Side-chain replacements in a nanobody against ribosomal protein bS20

The target, bacterial small ribosomal subunit protein bS20: MANHASALKRMRQTQKRRARNRHYRSSMRTQIKKVRAAVEAGDHETASQELNAAVAVIQRLAGKKIIHPRNASRKVSRLYAAVNGLKASE

The starting nanobody, or binder: EVQLVESGGGLVQPGGSLRLSCVGSGRFLSMSSTGWYRQAPGQEPEFLARITRRGKTRYADSVKGRFTISRDLAKSTVYLQMDYLKPEDTAVYYCNAISVDFGEHAWGQGTQVTVSS

This is the structural model for those sequences.
Amino acid sequence: MANHASALKRMRQTQKRRARNRHYRSSMRTQIKKVRAAVEAGDHETASQELNAAVAVIQRLAGKKIIHPRNASRKVSRLYAAVNGLKASE
Amino acid sequence: EVQLVESGGGLVQPGGSLRLSCVGSGRFLSMSSTGWYRQAPGQEPEFLARITRRGKTRYADSVKGRFTISRDLAKSTVYLQMDYLKPEDTAVYYCNAISVDFGEHAWGQGTQVTVSS
């Protein structure tokens, strides 16, 4: 069942997958940080542009099953609400 | 529902100072980036200053050196200290707070500042 060679192969594959997933999640966090920076600058135009880029990355990660679709939807919804908050709407 | 209330506006002579306060409910301000904006009649809203959740500040060039944003989280309050006021600073001043991580935001109702002799 779990011989020495099979156990070592599974460990290597797990480490490779974890490193890949950390890279993708780090890229997503970087894009969300750009949205946050634009919101903190009060710059709606830049925040909207960065939002579009962040949504694309989040949706791609959901498609790759790196993040859960429900988690992706929540992140996207929260980002839209934050960027829309820069404009007082009647 | 999250609410923000501004205060501290009024009539002041040119060269004078005012400190505006923006009070938030609960811990909302500690979890948010908070900013000040102003709007004069017939004008678009103008960004003035913002303080991040971690306390980093940013200022519009038009007020840098004259206005200072700060906060006291124990009092759930963000301040705008305005020095060397000019007639051009006359406007309704609004605070705004946004939590990007929670997708929440609020605007205050505004406080009038009038700089006139």
């Amino acid at each position: 069942m779990a011989n020495h060679a099979s156990a070592l192969k599974r460990m290597r594959q797990t480490q490779k997958r974890r490193a890949r997933n950390r890279h993708y999640r780090s890229s997503m966090r970087t894009q969300i940080k750009k949205v946050r920076a634009a919101v903190e600058a009060g710059d709606h135009e830049t925040a909207s542009q960065e939002l579009n880029a962040a949504v694309a990355v989040i949706q791609r990660l959901a498609g790759k099953k790196i993040i859960h679709p429900r988690n992706a939807s929540r992140k996207v919804s929260r980002l839209y609400a934050a960027v829309n908050g820069l404009k007082a709407s009647e | 529902e999250v609410q923000l209330v501004e205060s501290g506006g009024g009539l002041v002579q040119p060269g004078g100072s005012l400190r505006l306060s923006c009070v938030g409910s609960g811990r909302f301000l500690s979890m948010s980036s908070t900013g000040w904006y102003r709007q004069a009649p017939g004008q678009e809203p103008e960004f003035l200053a913002r303080i991040t959740r971690r306390g980093k500040t940013r200022y519009a060039d038009s007020v840098k050196g004259r206005f200072t944003i700060s906060r006291d989280l124990a009092k759930s309050t963000v301040y705008l200290q305005m020095d060397y006021l000019k007639p051009e600073d006359t406007a309704v001043y609004y605070c705004n707070a946004i939590s990007v991580d929670f997708g929440e935001h609020a605007w205050g109702q505004g406080t009038q500042v009038t700089v006139s002799s």

The site is mostly helical and spans two stretches of the target, R36 to G42 and R78 to A88. The charged R36 and E40 lie beside a nonpolar patch formed by V39, A82, G85 and L86. The binder's CDR3 loop covers this patch and reaches R36, while CDR2 meets target E40 and A41. Numbering runs sequentially along each chain, with no antibody scheme.

All structures and binding outcomes here are computer predictions, not measurements. Each trial is compared with the parent sequence, the best design so far, and replacements carry forward only where stated.

Trial 1. If S to N at position 99 and V to I at position 100 are made in CDR3, the binder is predicted to bind worse. S99 only grazes target A82, and N99 has no lasting contact. I100 keeps the valine's contacts with target R36, V39 and A82 and adds V35 and L79. The wider reach brings no net benefit, and the contacts do not reveal which replacement is responsible.

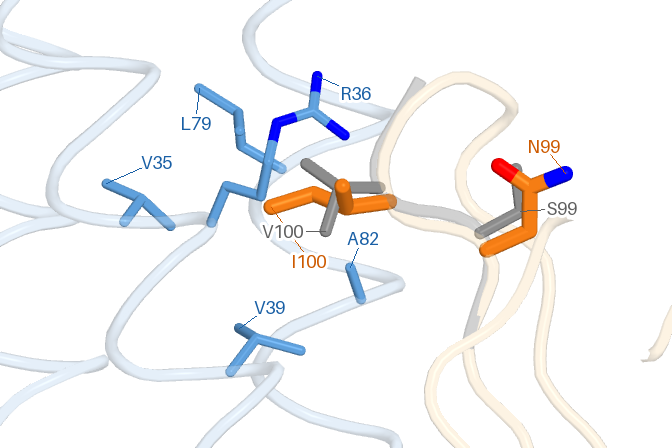
V to I at 100 and S to N at 99 near target V35, R36, V39, L79 and A82, with old side chains gray, new ones orange and target residues blue. These views use one predicted model apiece and draw its polar contacts as dashes; the description keeps to bonds found in a majority of the models.

Trial 2. Predicted binding strength for I to L at position 98, in CDR3, seems far lower than for the parent sequence. I98 lies on target V39, A82, G85 and L86, whereas the variant has no reliable placement. Leucine is equally large and hydrophobic but branches farther from the backbone, so this patch probably selects for shape.

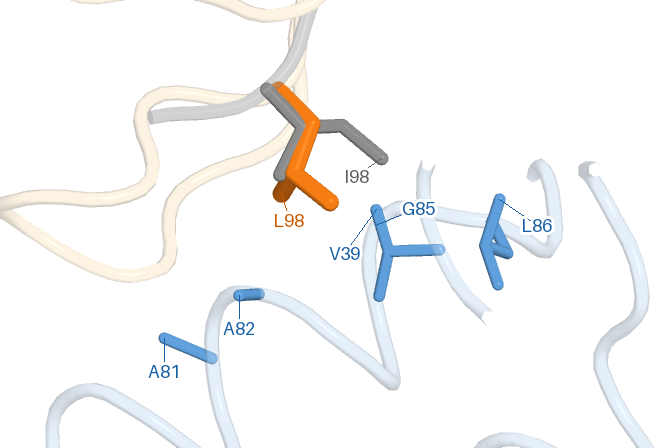
I to L at 98, overlaid on the parent's pose, with target V39, A82, G85 and L86.

Trial 3. Relative to the parent sequence, R to Y at position 50 with D to N at position 101 gives a much poorer predicted binder. R50 in CDR2 rests against target E40, and D101 in CDR3 forms a salt bridge with target R36. The variant cannot be positioned with confidence. Each replacement removes a charge complementary to the target, so either could be costly.

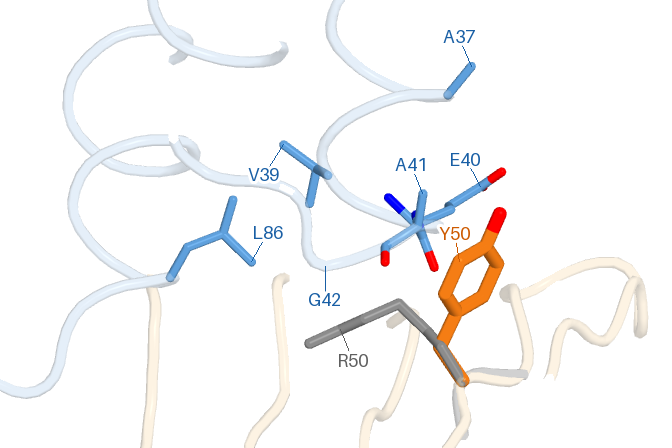
R to Y at 50, overlaid on the parent's pose, with target V39, E40, A41 and G42.

Trial 4. R to T at position 53 with F to A at position 102 leaves the modelled hold on the target tighter. In CDR2, R53 has no stable contact, but T53 sits against target E40 and hydrogen-bonds to it through both backbone and side chain. A short hydroxyl-bearing residue plausibly suits this glutamate at close range. CDR3 position 102 only brushes target R78 before and after. Binder S33 also gains a hydrogen bond to the E40 backbone, and binder R50 reaches target G42. The credit cannot be divided, and both replacements enter the parent sequence.

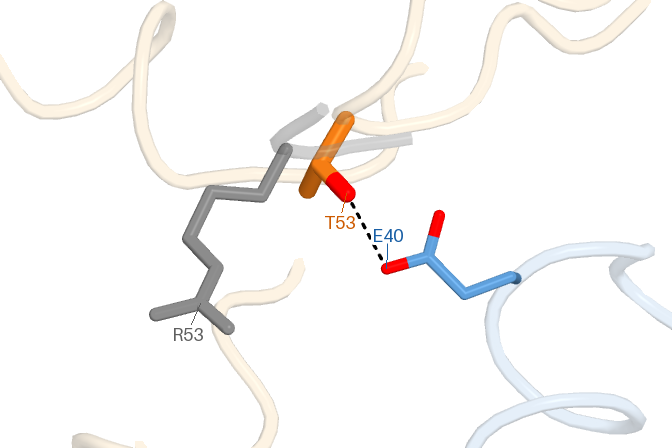
R to T at 53 beside target E40.

Trial 5. With R to Q at position 50, predicted affinity sinks far below that of the parent sequence. R50 lies along target E40, A41 and G42, and with glutamine no dependable pose emerges. This lone replacement suggests that arginine's length, its positive charge near E40, or both are needed.

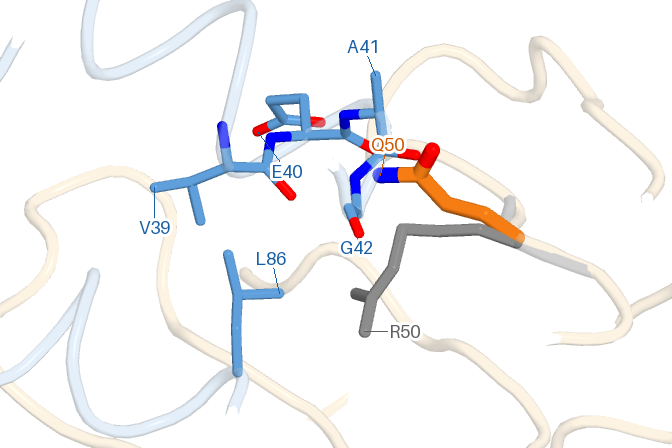
R to Q at 50, overlaid on the parent's pose, with target E40, A41 and G42.

Trial 6. For T to S at position 52 with I to L at position 98, the prediction is a steep decline from the parent sequence. T52 in CDR2 touches target E40, and I98 covers the nonpolar patch, but the variant's placement is uncertain. Leucine alone has a similar effect in trial 2, so little can be learned about the serine.

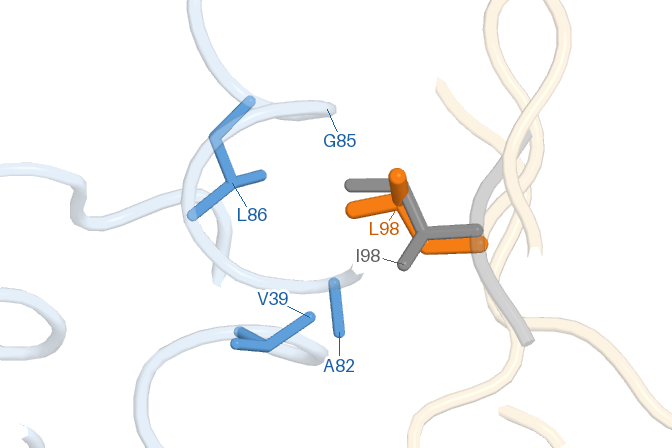
I to L at 98 with target V39, A82, G85 and L86.

Trial 7. If T to R at position 53 and D to A at position 101 are made, the binder is expected to bind far worse. The replacements remove the threonine bonded to target E40 and the aspartate paired with target R36, and no convincing pose remains. The starting design is placed with R53 present, which casts suspicion on the alanine without isolating it.

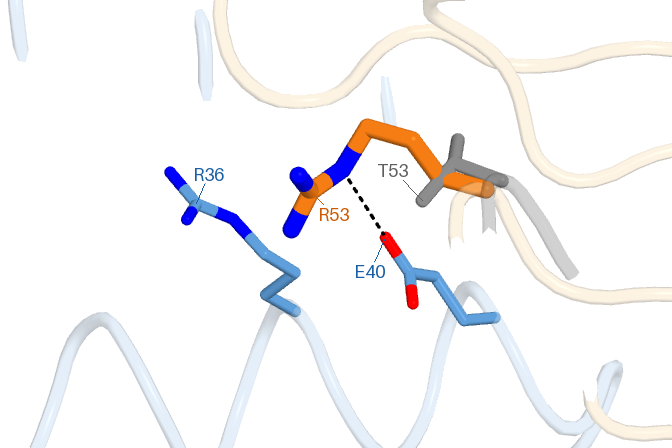
T to R at 53 with target R36 and E40.

Trial 8. Computed binding strength for R to M at position 58 with V to P at position 100 seems far below that of the parent sequence. R58 in CDR2 hydrogen-bonds to the backbone of target A41, and V100 nestles against target R36, V39 and A82. The variant has no trustworthy pose. Methionine cannot donate that bond, and proline may distort CDR3, so either could be responsible.

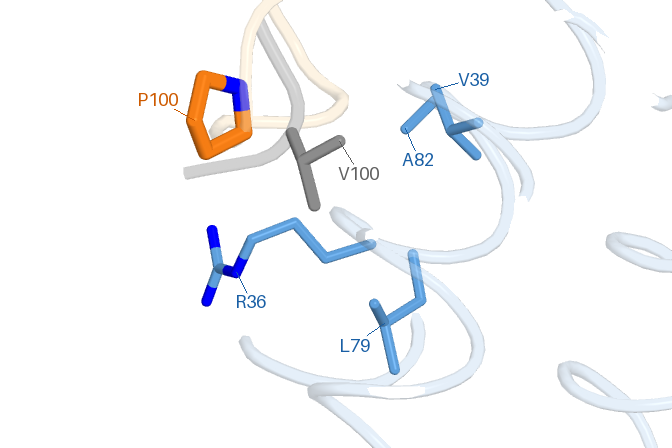
V to P at 100, overlaid on the parent's pose, with target R36, V39, L79 and A82.

Trial 9. Relative to the parent sequence, H to Y at position 105 makes a better predicted binder. This CDR3 histidine contacts target G85, and tyrosine extends the contact to A81, although binder R50 loses touch with target G42. Glycine and alanine leave a flat, exposed helix surface, which the larger ring probably covers more fully. Y105 joins the parent sequence.

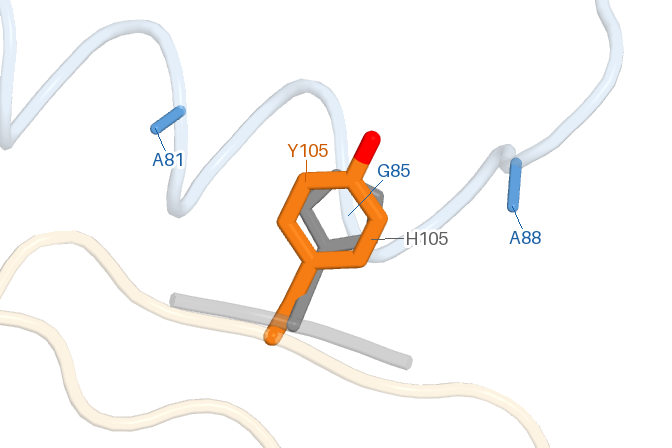
H to Y at 105 with target A81, G85 and A88.

Trial 10. D to K at position 101 leaves the predicted hold looser. The aspartate's salt bridge to target R36 disappears, and lysine only skims target R36 and R78. With no other replacement involved, losing the charge pair is the likely cause.

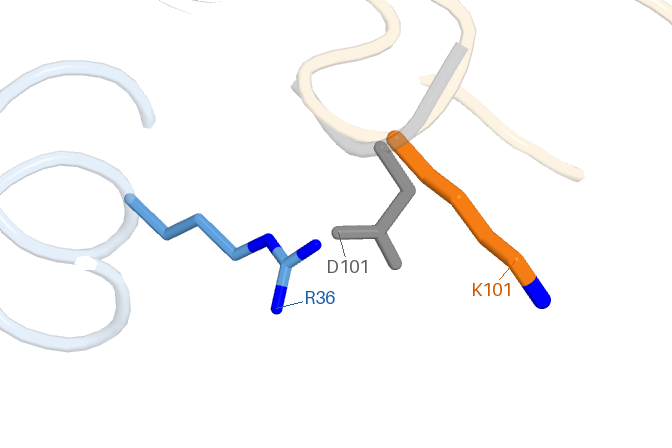
D to K at 101 beside target R36.

Trial 11. With S to H at position 33 and I to V at position 98, computed affinity falls far below that of the parent sequence. In CDR1, H33 still touches target E40 but lacks the serine's hydrogen bond to its backbone. The shorter V98 no longer reaches target L86. Binder R50 gains contact with E40, while binder T53 loses its grip there. Both parts of the interface suffer, and the replacements' effects cannot be separated.

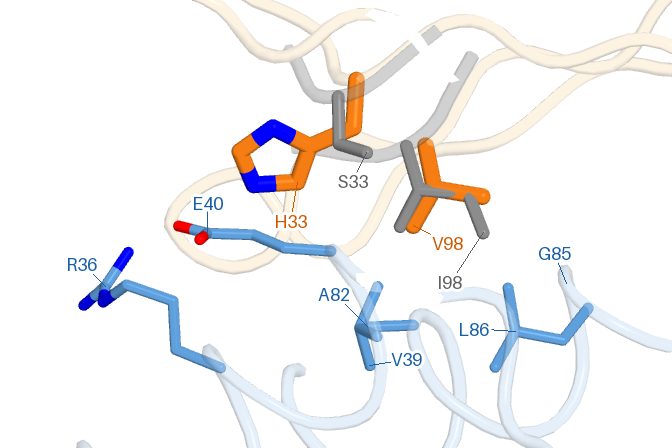
S to H at 33 and I to V at 98 with target V39, E40, A82, G85 and L86.

Trial 12. For R to K at position 58 with Y to W at position 105, the prediction is a large decline. K58 keeps the hydrogen bond to target A41 but loses the packing. W105 stays on target G85, trading A81 for L86 and a hydrogen bond to the A82 backbone. The binder shifts, and its S33 and T53 lose bonds to target E40. The bulkier ring may drive this movement, though lysine could contribute.

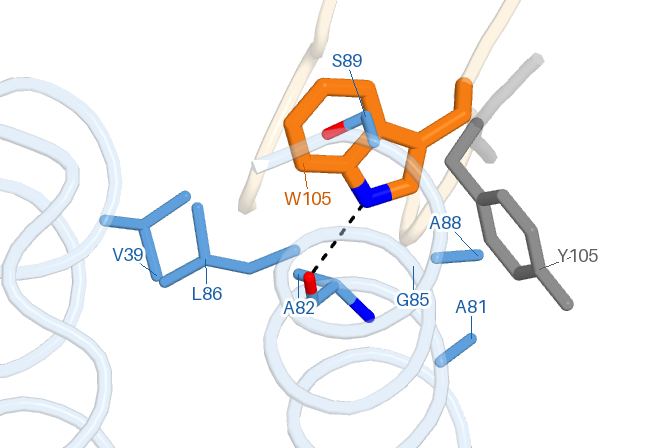
Y to W at 105 with target A81, A82, G85 and L86.

Trial 13. If S to L at position 33 and I to V at position 98 are made, the binder is predicted to bind much worse. L33 touches target E40 without the serine's hydrogen bond, V98 loses target V39 and L86, and binder T53 again lets go of E40. Bulk at 33 may crowd that glutamate, but the valine shared with trial 11 could explain both results.

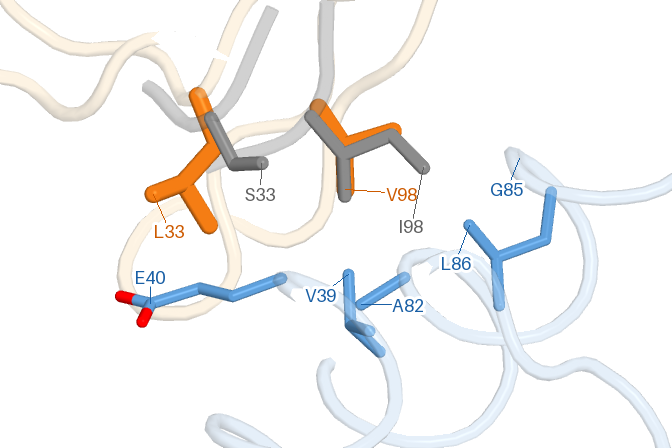
S to L at 33 and I to V at 98 with target V39, E40, A82, G85 and L86.

Trial 14. Modelled binding strength for S to N at position 33 with Y to F at position 105 seems far lower than for the parent sequence. Both replacements remove a hydroxyl, one beside target E40 and one on the ring over target A81 and G85. With no credible pose for the variant, contacts cannot show which matters.

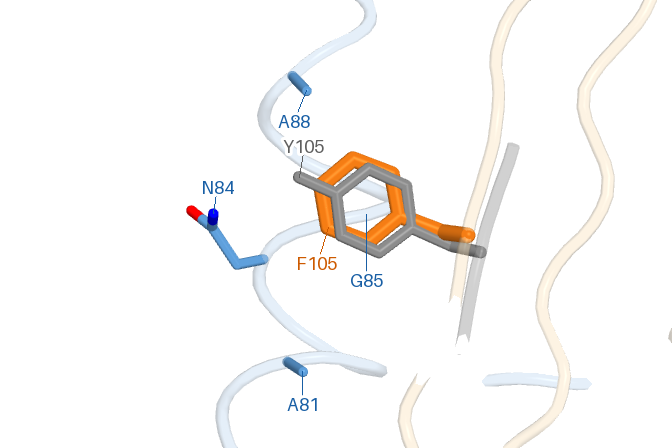
Y to F at 105 with target A81, N84, G85 and A88.

Trial 15. Relative to the parent sequence, G to Q at position 103 with Y to W at position 105 makes a far poorer predicted binder. G103 in CDR3 lightly touches target R78 and A81, next to where Y105 lies. The variant's position is unresolved. Added bulk may crowd the helix, or the loop may need glycine's flexibility.

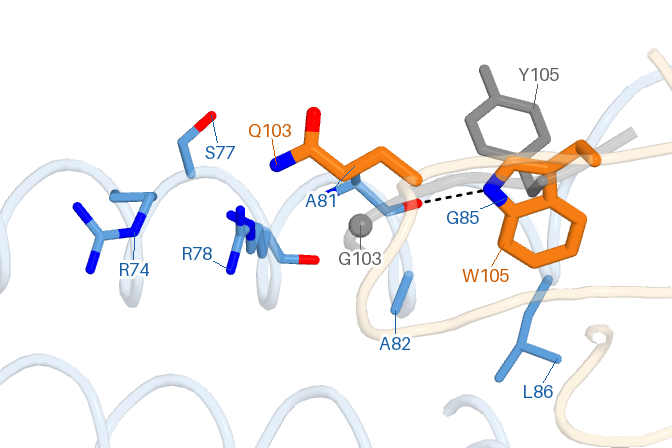
G to Q at 103 and Y to W at 105 with target R78, A81, A82 and G85.

Trial 16. D to L at position 101 leaves the computed hold much looser. Leucine cannot form the salt bridge to target R36 and merely grazes target R78. As with lysine, the lost charge pair probably matters, though the contacts do not explain why leucine costs more.

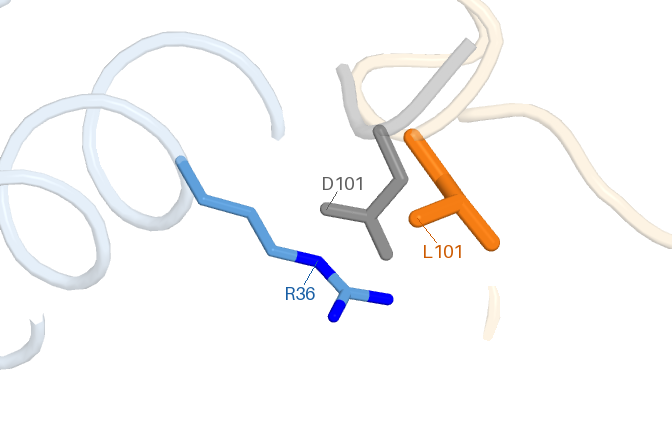
D to L at 101 beside target R36.

Trial 17. With A to V at position 102, predicted affinity drops below that of the parent sequence. Either residue only brushes target R78. Elsewhere, binder R50 gains contact with target E40, while binder T53 loses its packing and backbone hydrogen bond there. The effect appears indirect, perhaps through the loop's shape.

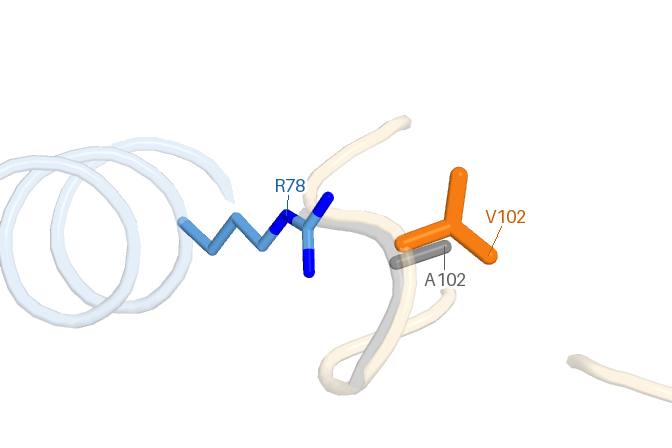
A to V at 102 beside target R78.

The best design overall comes from trial 9 and carries R to T at position 53, F to A at position 102 and H to Y at position 105. It is predicted to bind far better than the starting design, with moderate confidence in its interface.

Its sequence: EVQLVESGGGLVQPGGSLRLSCVGSGRFLSMSSTGWYRQAPGQEPEFLARITTRGKTRYADSVKGRFTISRDLAKSTVYLQMDYLKPEDTAVYYCNAISVDAGEYAWGQGTQVTVSS

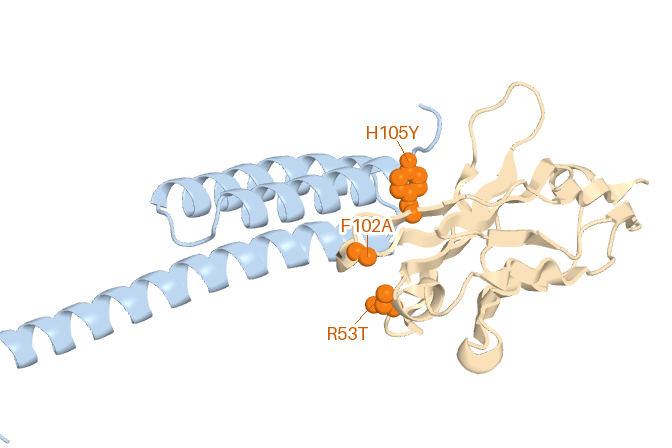
The final complex, with the target pale blue, the binder pale orange and side chains that differ from the start as orange spheres.

On the target's nonpolar patch, the predictions favor a close fit: binder I98 in the middle, V100 beside it and Y105 over target A81 and G85. Binder N96 and framework W107 hydrogen-bond to the G85 backbone throughout the move from starting to final design. The predictions also favor acidic D101 opposite target R36, and small hydroxyl-bearing S33, T52 and T53 around target E40. Binder R50 and R58 supply long hydrogen-bond donors for the backbone of target V39 and A41, and alanine is preferred to valine at binder position 102.

The clearest things to avoid, each predicted to weaken binding alone, are leucine at binder position 98, glutamine at 50, lysine or leucine at 101, and valine at 102. Larger residues at 33, valine at 98, proline at 100 and tryptophan at 105 also look unfavorable, but appear only alongside other replacements.